Researcher: An arginine on one of the target's helices meets both the second and third heavy-chain loops of this antibody Fv. The target is an antibiotic biosynthesis monooxygenase from Paracoccaceae.

Target sequence: MIHEVAAIQIKPEAGILFERAFLRAVPLFERAKGCRFIRLERSVEDPLRYLIVIGWDMIEDHVSGFRSSEDYGRWRDLVGDLFAAPPLVDHTEVIVAYSLKDIG

Starting design: VH: EVQLVESGGGLVQPGGSLRLSCAASGFTFSFYGTHWVRQAPGKGLEWVASILAALGEISYADSVKGRFTISADTSKNTAYLQMNSLRAEDTAVYYCARENFESGTKADSYNFDYWGQGTLVTVSS VL: DIQMTQSPSSLSASVGDRVTITCRASQSIDNNLAWYQQKPGKAPKLLIYSASKLQSGVPSRFSGSRSGTDFTLTISSLQPEDFATYYCQQESTFPLTFGQGTKVEIK

This is the structural model for those sequences.
Amino acid sequence: MIHEVAAIQIKPEAGILFERAFLRAVPLFERAKGCRFIRLERSVEDPLRYLIVIGWDMIEDHVSGFRSSEDYGRWRDLVGDLFAAPPLVDHTEVIVAYSLKDIG
Amino acid sequence: EVQLVESGGGLVQPGGSLRLSCAASGFTFSFYGTHWVRQAPGKGLEWVASILAALGEISYADSVKGRFTISADTSKNTAYLQMNSLRAEDTAVYYCARENFESGTKADSYNFDYWGQGTLVTVSS
Amino acid sequence: DIQMTQSPSSLSASVGDRVTITCRASQSIDNNLAWYQQKPGKAPKLLIYSASKLQSGVPSRFSGSRSGTDFTLTISSLQPEDFATYYCQQESTFPLTFGQGTKVEIK
Repeated sequence: MIHEVAAIQIKPEAGILFERAFLRAVPLFERAKGCRFIRLERSVEDPLRYLIVIGWDMIEDHVSGFRSSEDYGRWRDLVGDLFAAPPLVDHTEVIVAYSLKDIG
Repeated sequence: EVQLVESGGGLVQPGGSLRLSCAASGFTFSFYGTHWVRQAPGKGLEWVASILAALGEISYADSVKGRFTISADTSKNTAYLQMNSLRAEDTAVYYCARENFESGTKADSYNFDYWGQGTLVTVSS
Repeated sequence: DIQMTQSPSSLSASVGDRVTITCRASQSIDNNLAWYQQKPGKAPKLLIYSASKLQSGVPSRFSGSRSGTDFTLTISSLQPEDFATYYCQQESTFPLTFGQGTKVEIK
């Protein structure tokens, strides 16, 4: 499994609209082949800056599968006009993961 | 299949309270706006309140602000409308409705693709 | 608040007739207008959204159009199942508001 990591800057005053549009887009990812999870994070320092993290079984599921689908078009229709700049998209793999539980 | 089922309607005296429920199934409840729309006997439709549980967004019609409270329990896929200080003019069939997320619907455009059957609230002495 | 003025309040028509119902918004709402059909004792059913987009499963005899703040629902050839009350609704701004309704009856 790999992670798609997309850094997104949103136009002024469009943050809430982007968050609503993201919720409408979740079904597009739920039905995408190889998609395991999707997460939206908002920067604390800049509430118009977001990070989307998506788990894919294989990089090809994202770059060849989803990106070539009609659902990618639907995604772009929902969010494309809200971007202040093109998203910066990268793919990562988990090398180390460690969770601190039981801190209570 | 998408379903919305209202319950909790009944006869209540003016000044009384009532809680309506909207039980949802067949979709991810917290991701869709849930709205209450009422219809007085023989009259048109009136929007009452909305909640989008995932983002904590709530709105009310002026006619019900301070008297009605919309809420949601995402673990039960259910929205609630707590109605206090009821008046005769609150008498209506209360529908719950789901925001439409069809392709081509803008995120700040509000229309309703699924509705429940409604529950009747009668406020009378 | 955005007021929606619907006309006529009722009309009588025969099967096969072309029927038009109009709705005027008190201010600009762009294409943010929906049309609903409601039969007695039933919940409203979405027909048209975004002024002109046909909801899935709705027959193609239904169509919607816009000219400025004036919106029109057209039924090109009225069928027996189309006798109902029709409502417009502005989709743009809270509080969401509906037109008063148009009752379509058998002549």

Modeller: That is the target's R20, flanked by L23 and another arginine, R24. All the starting contacts come from the heavy chain (HC), none from the light chain (LC), and numbering is sequential along each chain. The structures and binding effects here are computed, not measured, and may be mistaken. Each step edits the best design so far, the parent sequence.

Researcher: How does HC A107E compare with the parent sequence?

Modeller: A107, in CDR-H3, rests against the target's R20, A21 and R24, and its backbone hydrogen-bonds to R20. The variant probably underperforms by a wide margin. It has no reliable pose, so I can only infer that glutamate is too large for this spot, despite the nearby positive charges.

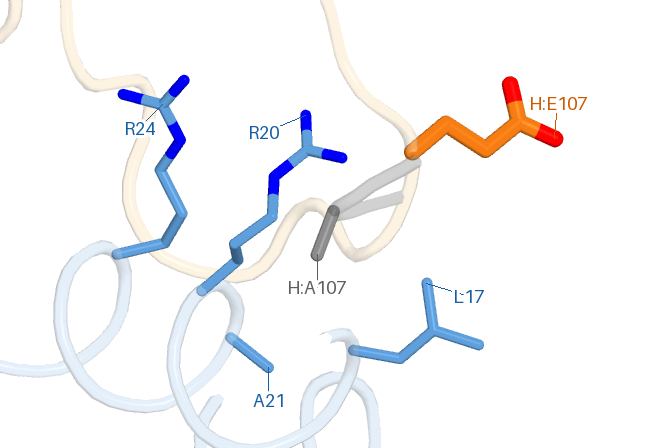
HC A107E beside target L17, R20, A21 and R24, with the old side chain gray, the new one orange and target residues blue. Throughout, dashed lines are the polar contacts of just the one model drawn; the text goes by what most predictions agree on, which may be fewer bonds.

Researcher: HC Y110, in the same loop, lies against target R20. Is Y110K an improvement?

Modeller: No, it's a predicted step backward. Lysine puts a positive charge close to R20, so repulsion probably adds to the cost of losing the ring.

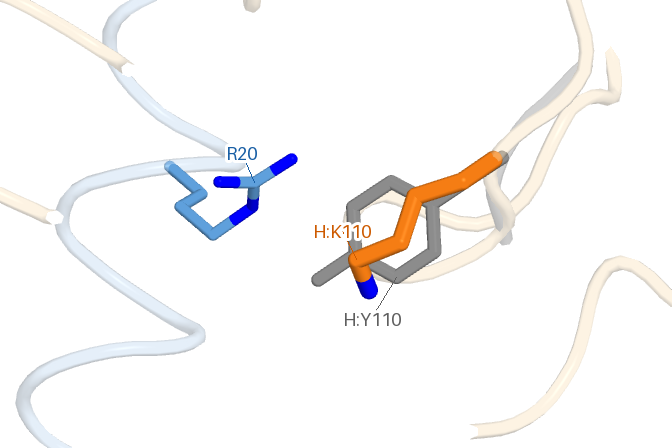
HC Y110K with target R20.

Researcher: Would I be glad or sorry to order HC L55K?

Modeller: L55, in CDR-H2, contacts the target's E19, R20 and L23. Probably sorry, as predicted binding gets much worse. No trustworthy pose emerges. Lysine could in principle pair with E19, but it seems a poor substitute for leucine's branched, nonpolar surface.

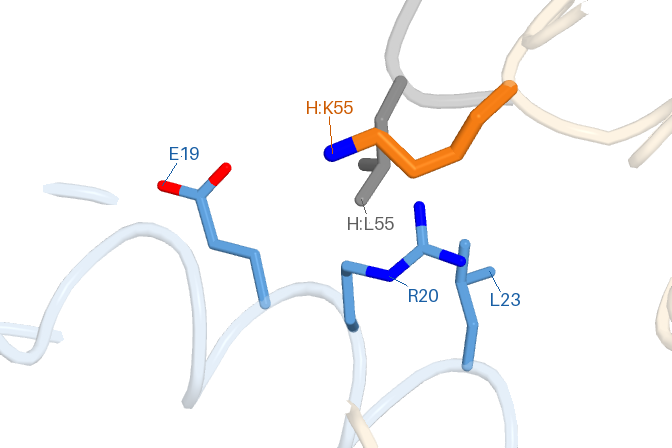
HC L55K with target E19, R20 and L23.

Researcher: Should HC L55Y, replacing that same leucine, bind more poorly or more strongly?

Modeller: Far poorer binding is expected, again without a dependable pose. A broad, rigid ring may not fit where leucine does.

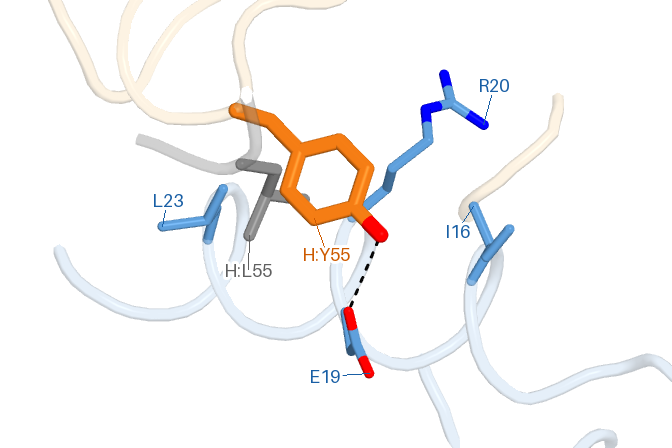
HC L55Y with target I16, E19, R20 and L23.

Researcher: After HC Y110D, which replaces the tyrosine against target R20, how well does the binder bind?

Modeller: Probably much less well than before. The complex is too uncertain to read contacts from. With lysine also faring badly, I infer that the ring matters more here than a charge complementary to R20.

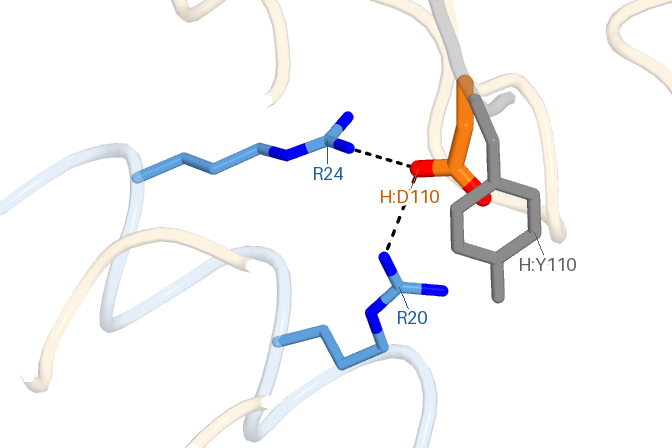
HC Y110D with target R20 and R24.

Researcher: How does HC T105L measure up?

Modeller: T105, in CDR-H3, hydrogen-bonds to target R24 through its backbone. The variant probably falls far short of the parent sequence and has no convincing pose. Leucine has the same backbone groups, so that bond alone doesn't explain it. Threonine may help shape the loop.

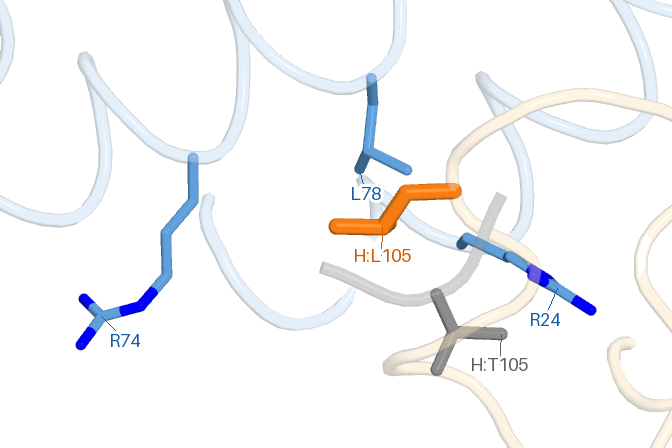
HC T105L, laid onto the earlier design's pose, with target R24, R74 and L78.

Researcher: HC F31, in CDR-H1, sits on the target's L23 and V26. Does F31I improve on it?

Modeller: Yes, it's a large predicted improvement, and it joins the parent sequence. Isoleucine keeps both contacts and reaches target P27, which HC F101 now touches too. Backbone hydrogen bonds disappear, from HC N100 and T105 to R24 and from HC A107 to R20. The compact side chain probably lets this nonpolar patch fit more closely, outweighing those losses.

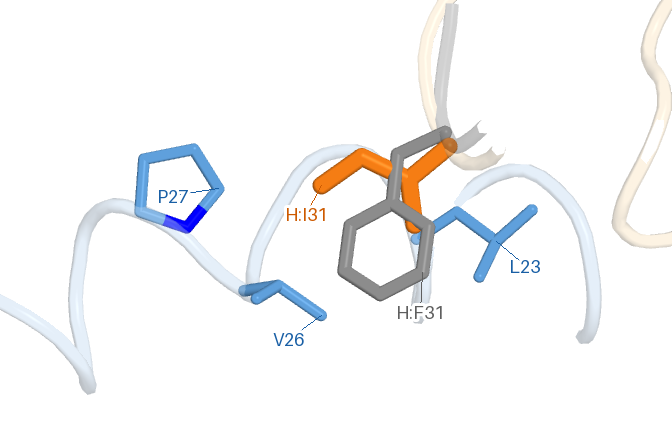
HC F31I with target L23, V26 and P27.

Researcher: How would I feel about ordering HC Y110F?

Modeller: In the current parent sequence, Y110 both leans on target R20 and hydrogen-bonds to it. Probably pleased: predicted binding improves, so the edit is kept. Phenylalanine loses that bond and only grazes target R24, so the contacts don't explain the gain. The three substitutions here suggest that the ring is useful and the hydroxyl dispensable.

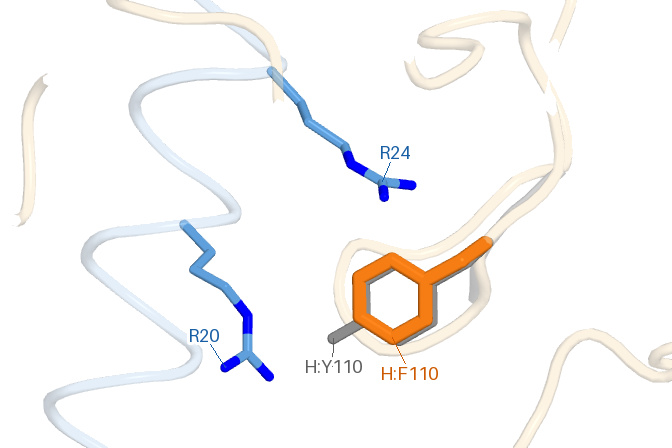
HC Y110F with target R20 and R24.

Researcher: Which way might HC F101H move binding?

Modeller: F101, in CDR-H3, covers the target's L23, R24 and P27, with a backbone hydrogen bond to R74. Much poorer binding is expected. Histidine retains only the R24 contact, although HC S103 now touches and hydrogen-bonds to R74. The smaller, more polar ring probably cannot cover the hydrophobic patch.

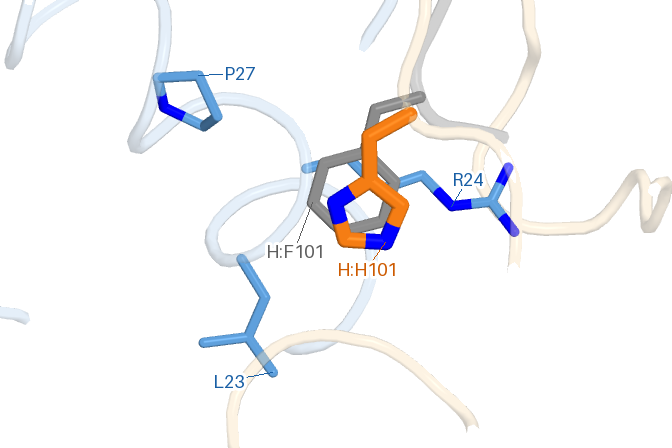
HC F101H with target L23, R24 and P27.

Researcher: Its neighbour HC N100 just brushes target R24. How well does N100L bind?

Modeller: Probably far less well than before. Leucine makes no lasting target contact, and the pose shifts. HC I31 loses target V26, HC F101 loses L23, and HC E99 loses its salt bridge to R24. Asparagine may hold the loop in a shape those contacts need.

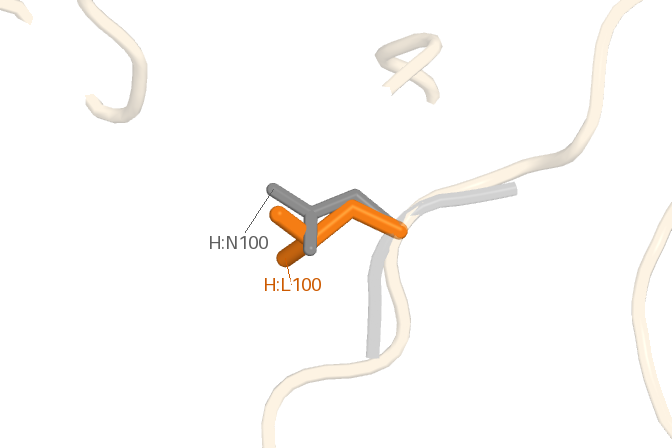
HC N100L, with the old binder laid onto the new pose and no target residue close enough to draw.

Researcher: How does HC G33A stand against the parent sequence?

Modeller: G33, in CDR-H1, has no persistent target contact. The variant probably underperforms badly. Alanine makes no steady contact either, but HC F101 loses target P27, while HC T28 gains a hydrogen bond to E30 and HC S103 touches and hydrogen-bonds to R74. The added methyl may disturb how the loops fit together.

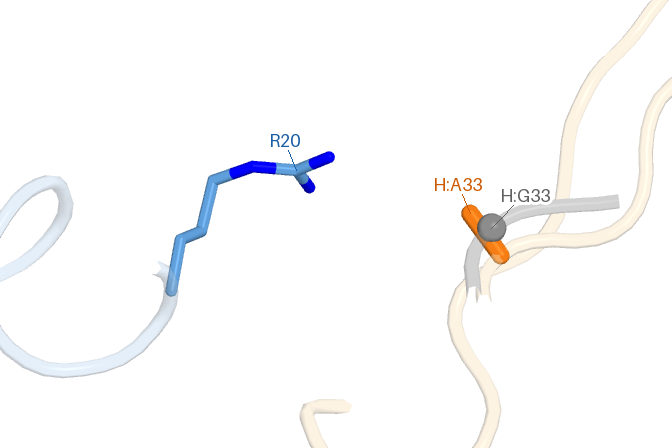
HC G33A with target R20.

Researcher: HC E99, at the base of CDR-H3, forms a salt bridge with target R24. Is E99Y an improvement?

Modeller: No, it's predicted to be a big step backward. Tyrosine finds no stable contact, the pose moves, and HC F101 comes off target P27. The charge pair probably helps position the loop, though tyrosine's bulk could also be to blame.

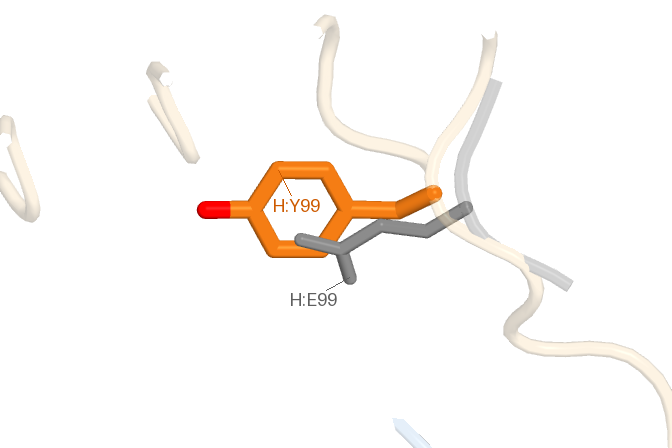
HC E99Y, with the old binder laid onto the new pose and no target residue close enough to draw.

Researcher: HC L55A replaces the leucine on the target's E19, R20 and L23. Would I welcome or regret that order?

Modeller: Probably regret it, because predicted binding drops sharply and no credible pose remains. Alanine likely leaves a gap. Taken with lysine and tyrosine, it suggests that leucine's size, shape and nonpolar character all count.

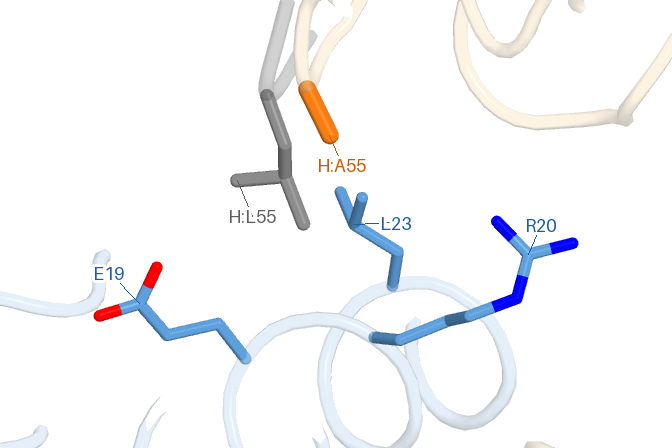
HC L55A with target E19, R20 and L23.

Researcher: HC S103, in CDR-H3, only skims target R74. Might S103E bind more poorly or better?

Modeller: Poorer binding is expected. Yet glutamate lies against R74 and forms a salt bridge with it, and HC I31 picks up target P27, a contact that comes and goes between models. These gains don't explain the result. Perhaps the charge pair fails to repay the cost of displacing water.

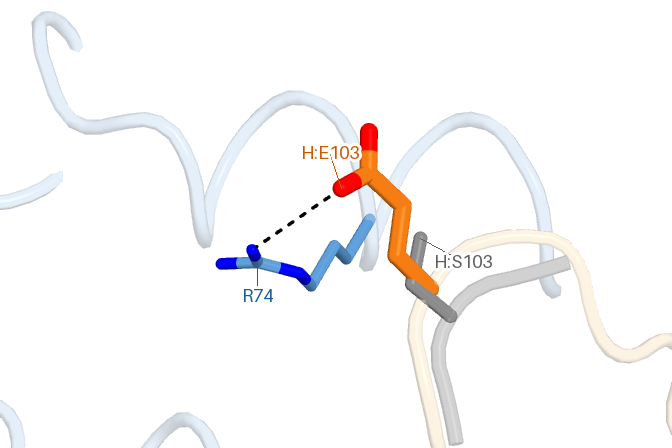
HC S103E with target R74.

Researcher: After HC E57L, how well does it bind?

Modeller: E57, in CDR-H2, rests on target R20 and forms a salt bridge with it. The variant probably binds better than before, and it becomes the parent sequence. Leucine gives up the salt bridge but stays against R20. Arginine has a nonpolar stem, and covering it may be worth more here than pairing with its charge.

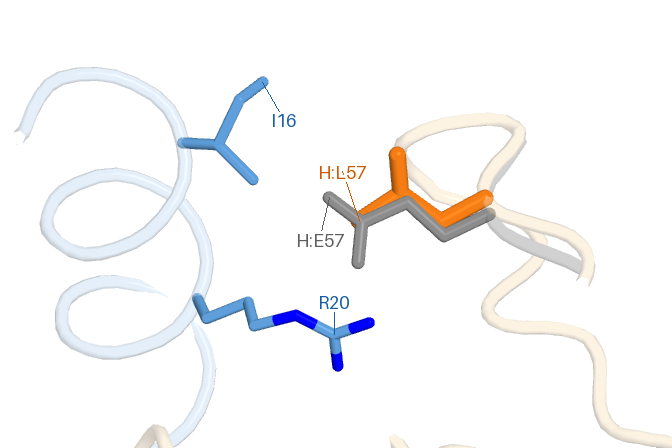
HC E57L with target I16 and R20.

Researcher: HC F101 spans the target's L23, R24 and P27. How does F101Q compare?

Modeller: It probably underperforms the parent sequence. Glutamine keeps only R24, and a restored backbone hydrogen bond from HC N100 to R24 doesn't appear to compensate. As with histidine, the likely cost is lost nonpolar contact with L23 and P27.

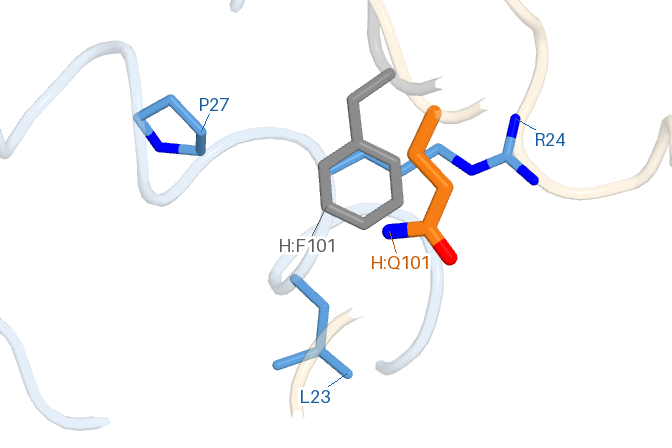
HC F101Q with target L23, R24 and P27.

Researcher: Is HC N100K, replacing the asparagine that brushes target R24, an improvement?

Modeller: No, the prediction is a large step backward. Lysine also scarcely touches R24, so direct contacts reveal little. Its charge may be unwelcome, but the leucine result points to a shared cause, perhaps loss of asparagine's support for the loop.

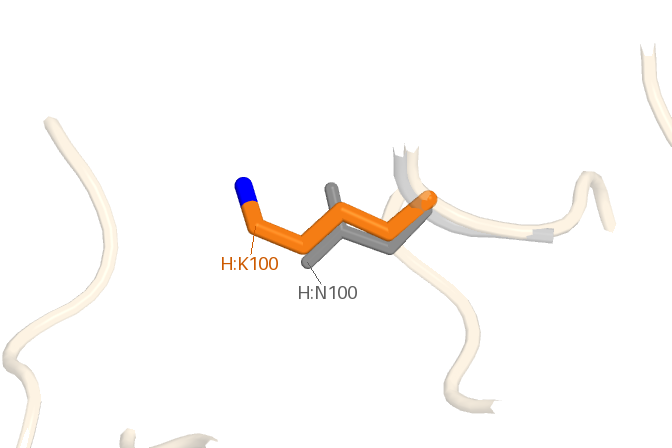
HC N100K, with no target residue close enough to draw.

Researcher: Which design is best overall?

Modeller: The one carrying HC F31I, Y110F and E57L, with the LC unchanged. It is predicted to bind far better than the start, with a confidently modelled interface.

Final design: VH: EVQLVESGGGLVQPGGSLRLSCAASGFTFSIYGTHWVRQAPGKGLEWVASILAALGLISYADSVKGRFTISADTSKNTAYLQMNSLRAEDTAVYYCARENFESGTKADSFNFDYWGQGTLVTVSS VL: DIQMTQSPSSLSASVGDRVTITCRASQSIDNNLAWYQQKPGKAPKLLIYSASKLQSGVPSRFSGSRSGTDFTLTISSLQPEDFATYYCQQESTFPLTFGQGTKVEIK

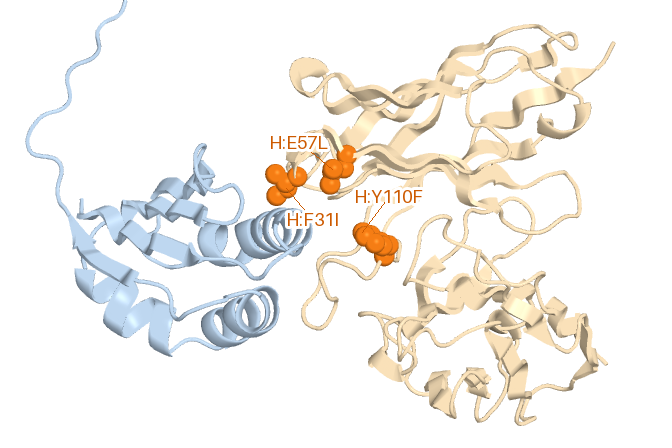
The whole final complex, with the target pale blue, the binder pale orange and side chains that differ from the start as orange spheres.

Researcher: What does this target want from a binder?

Modeller: The predictions favor close nonpolar contact along its helical face. The target's L23, V26 and P27 suit a compact, branched isoleucine at HC 31, with phenylalanine at HC 101 spanning L23, R24 and P27. Target R20 is best surrounded by uncharged side chains: leucines at HC 55 and 57, a small alanine at HC 107, and phenylalanine at HC 110, which rests on R20 in the final model. HC L52 and A54 add contact with L23, and HC D108 with L17, though none of these is varied.

At target R24, the favored design keeps the salt bridge from HC E99 and backbone hydrogen bonds from HC K106 and S109. At R74, the small HC S103 is preferred to glutamate. The predictions also favor retaining HC G33, N100 and T105, probably for loop shape. They argue against polar replacements at HC 101, a charged, much larger or much smaller residue at HC 55, and lysine at HC 110. Above all, avoid adding acids simply because the site is rich in arginine: those at HC 103, 107 and 110 all weaken predicted binding.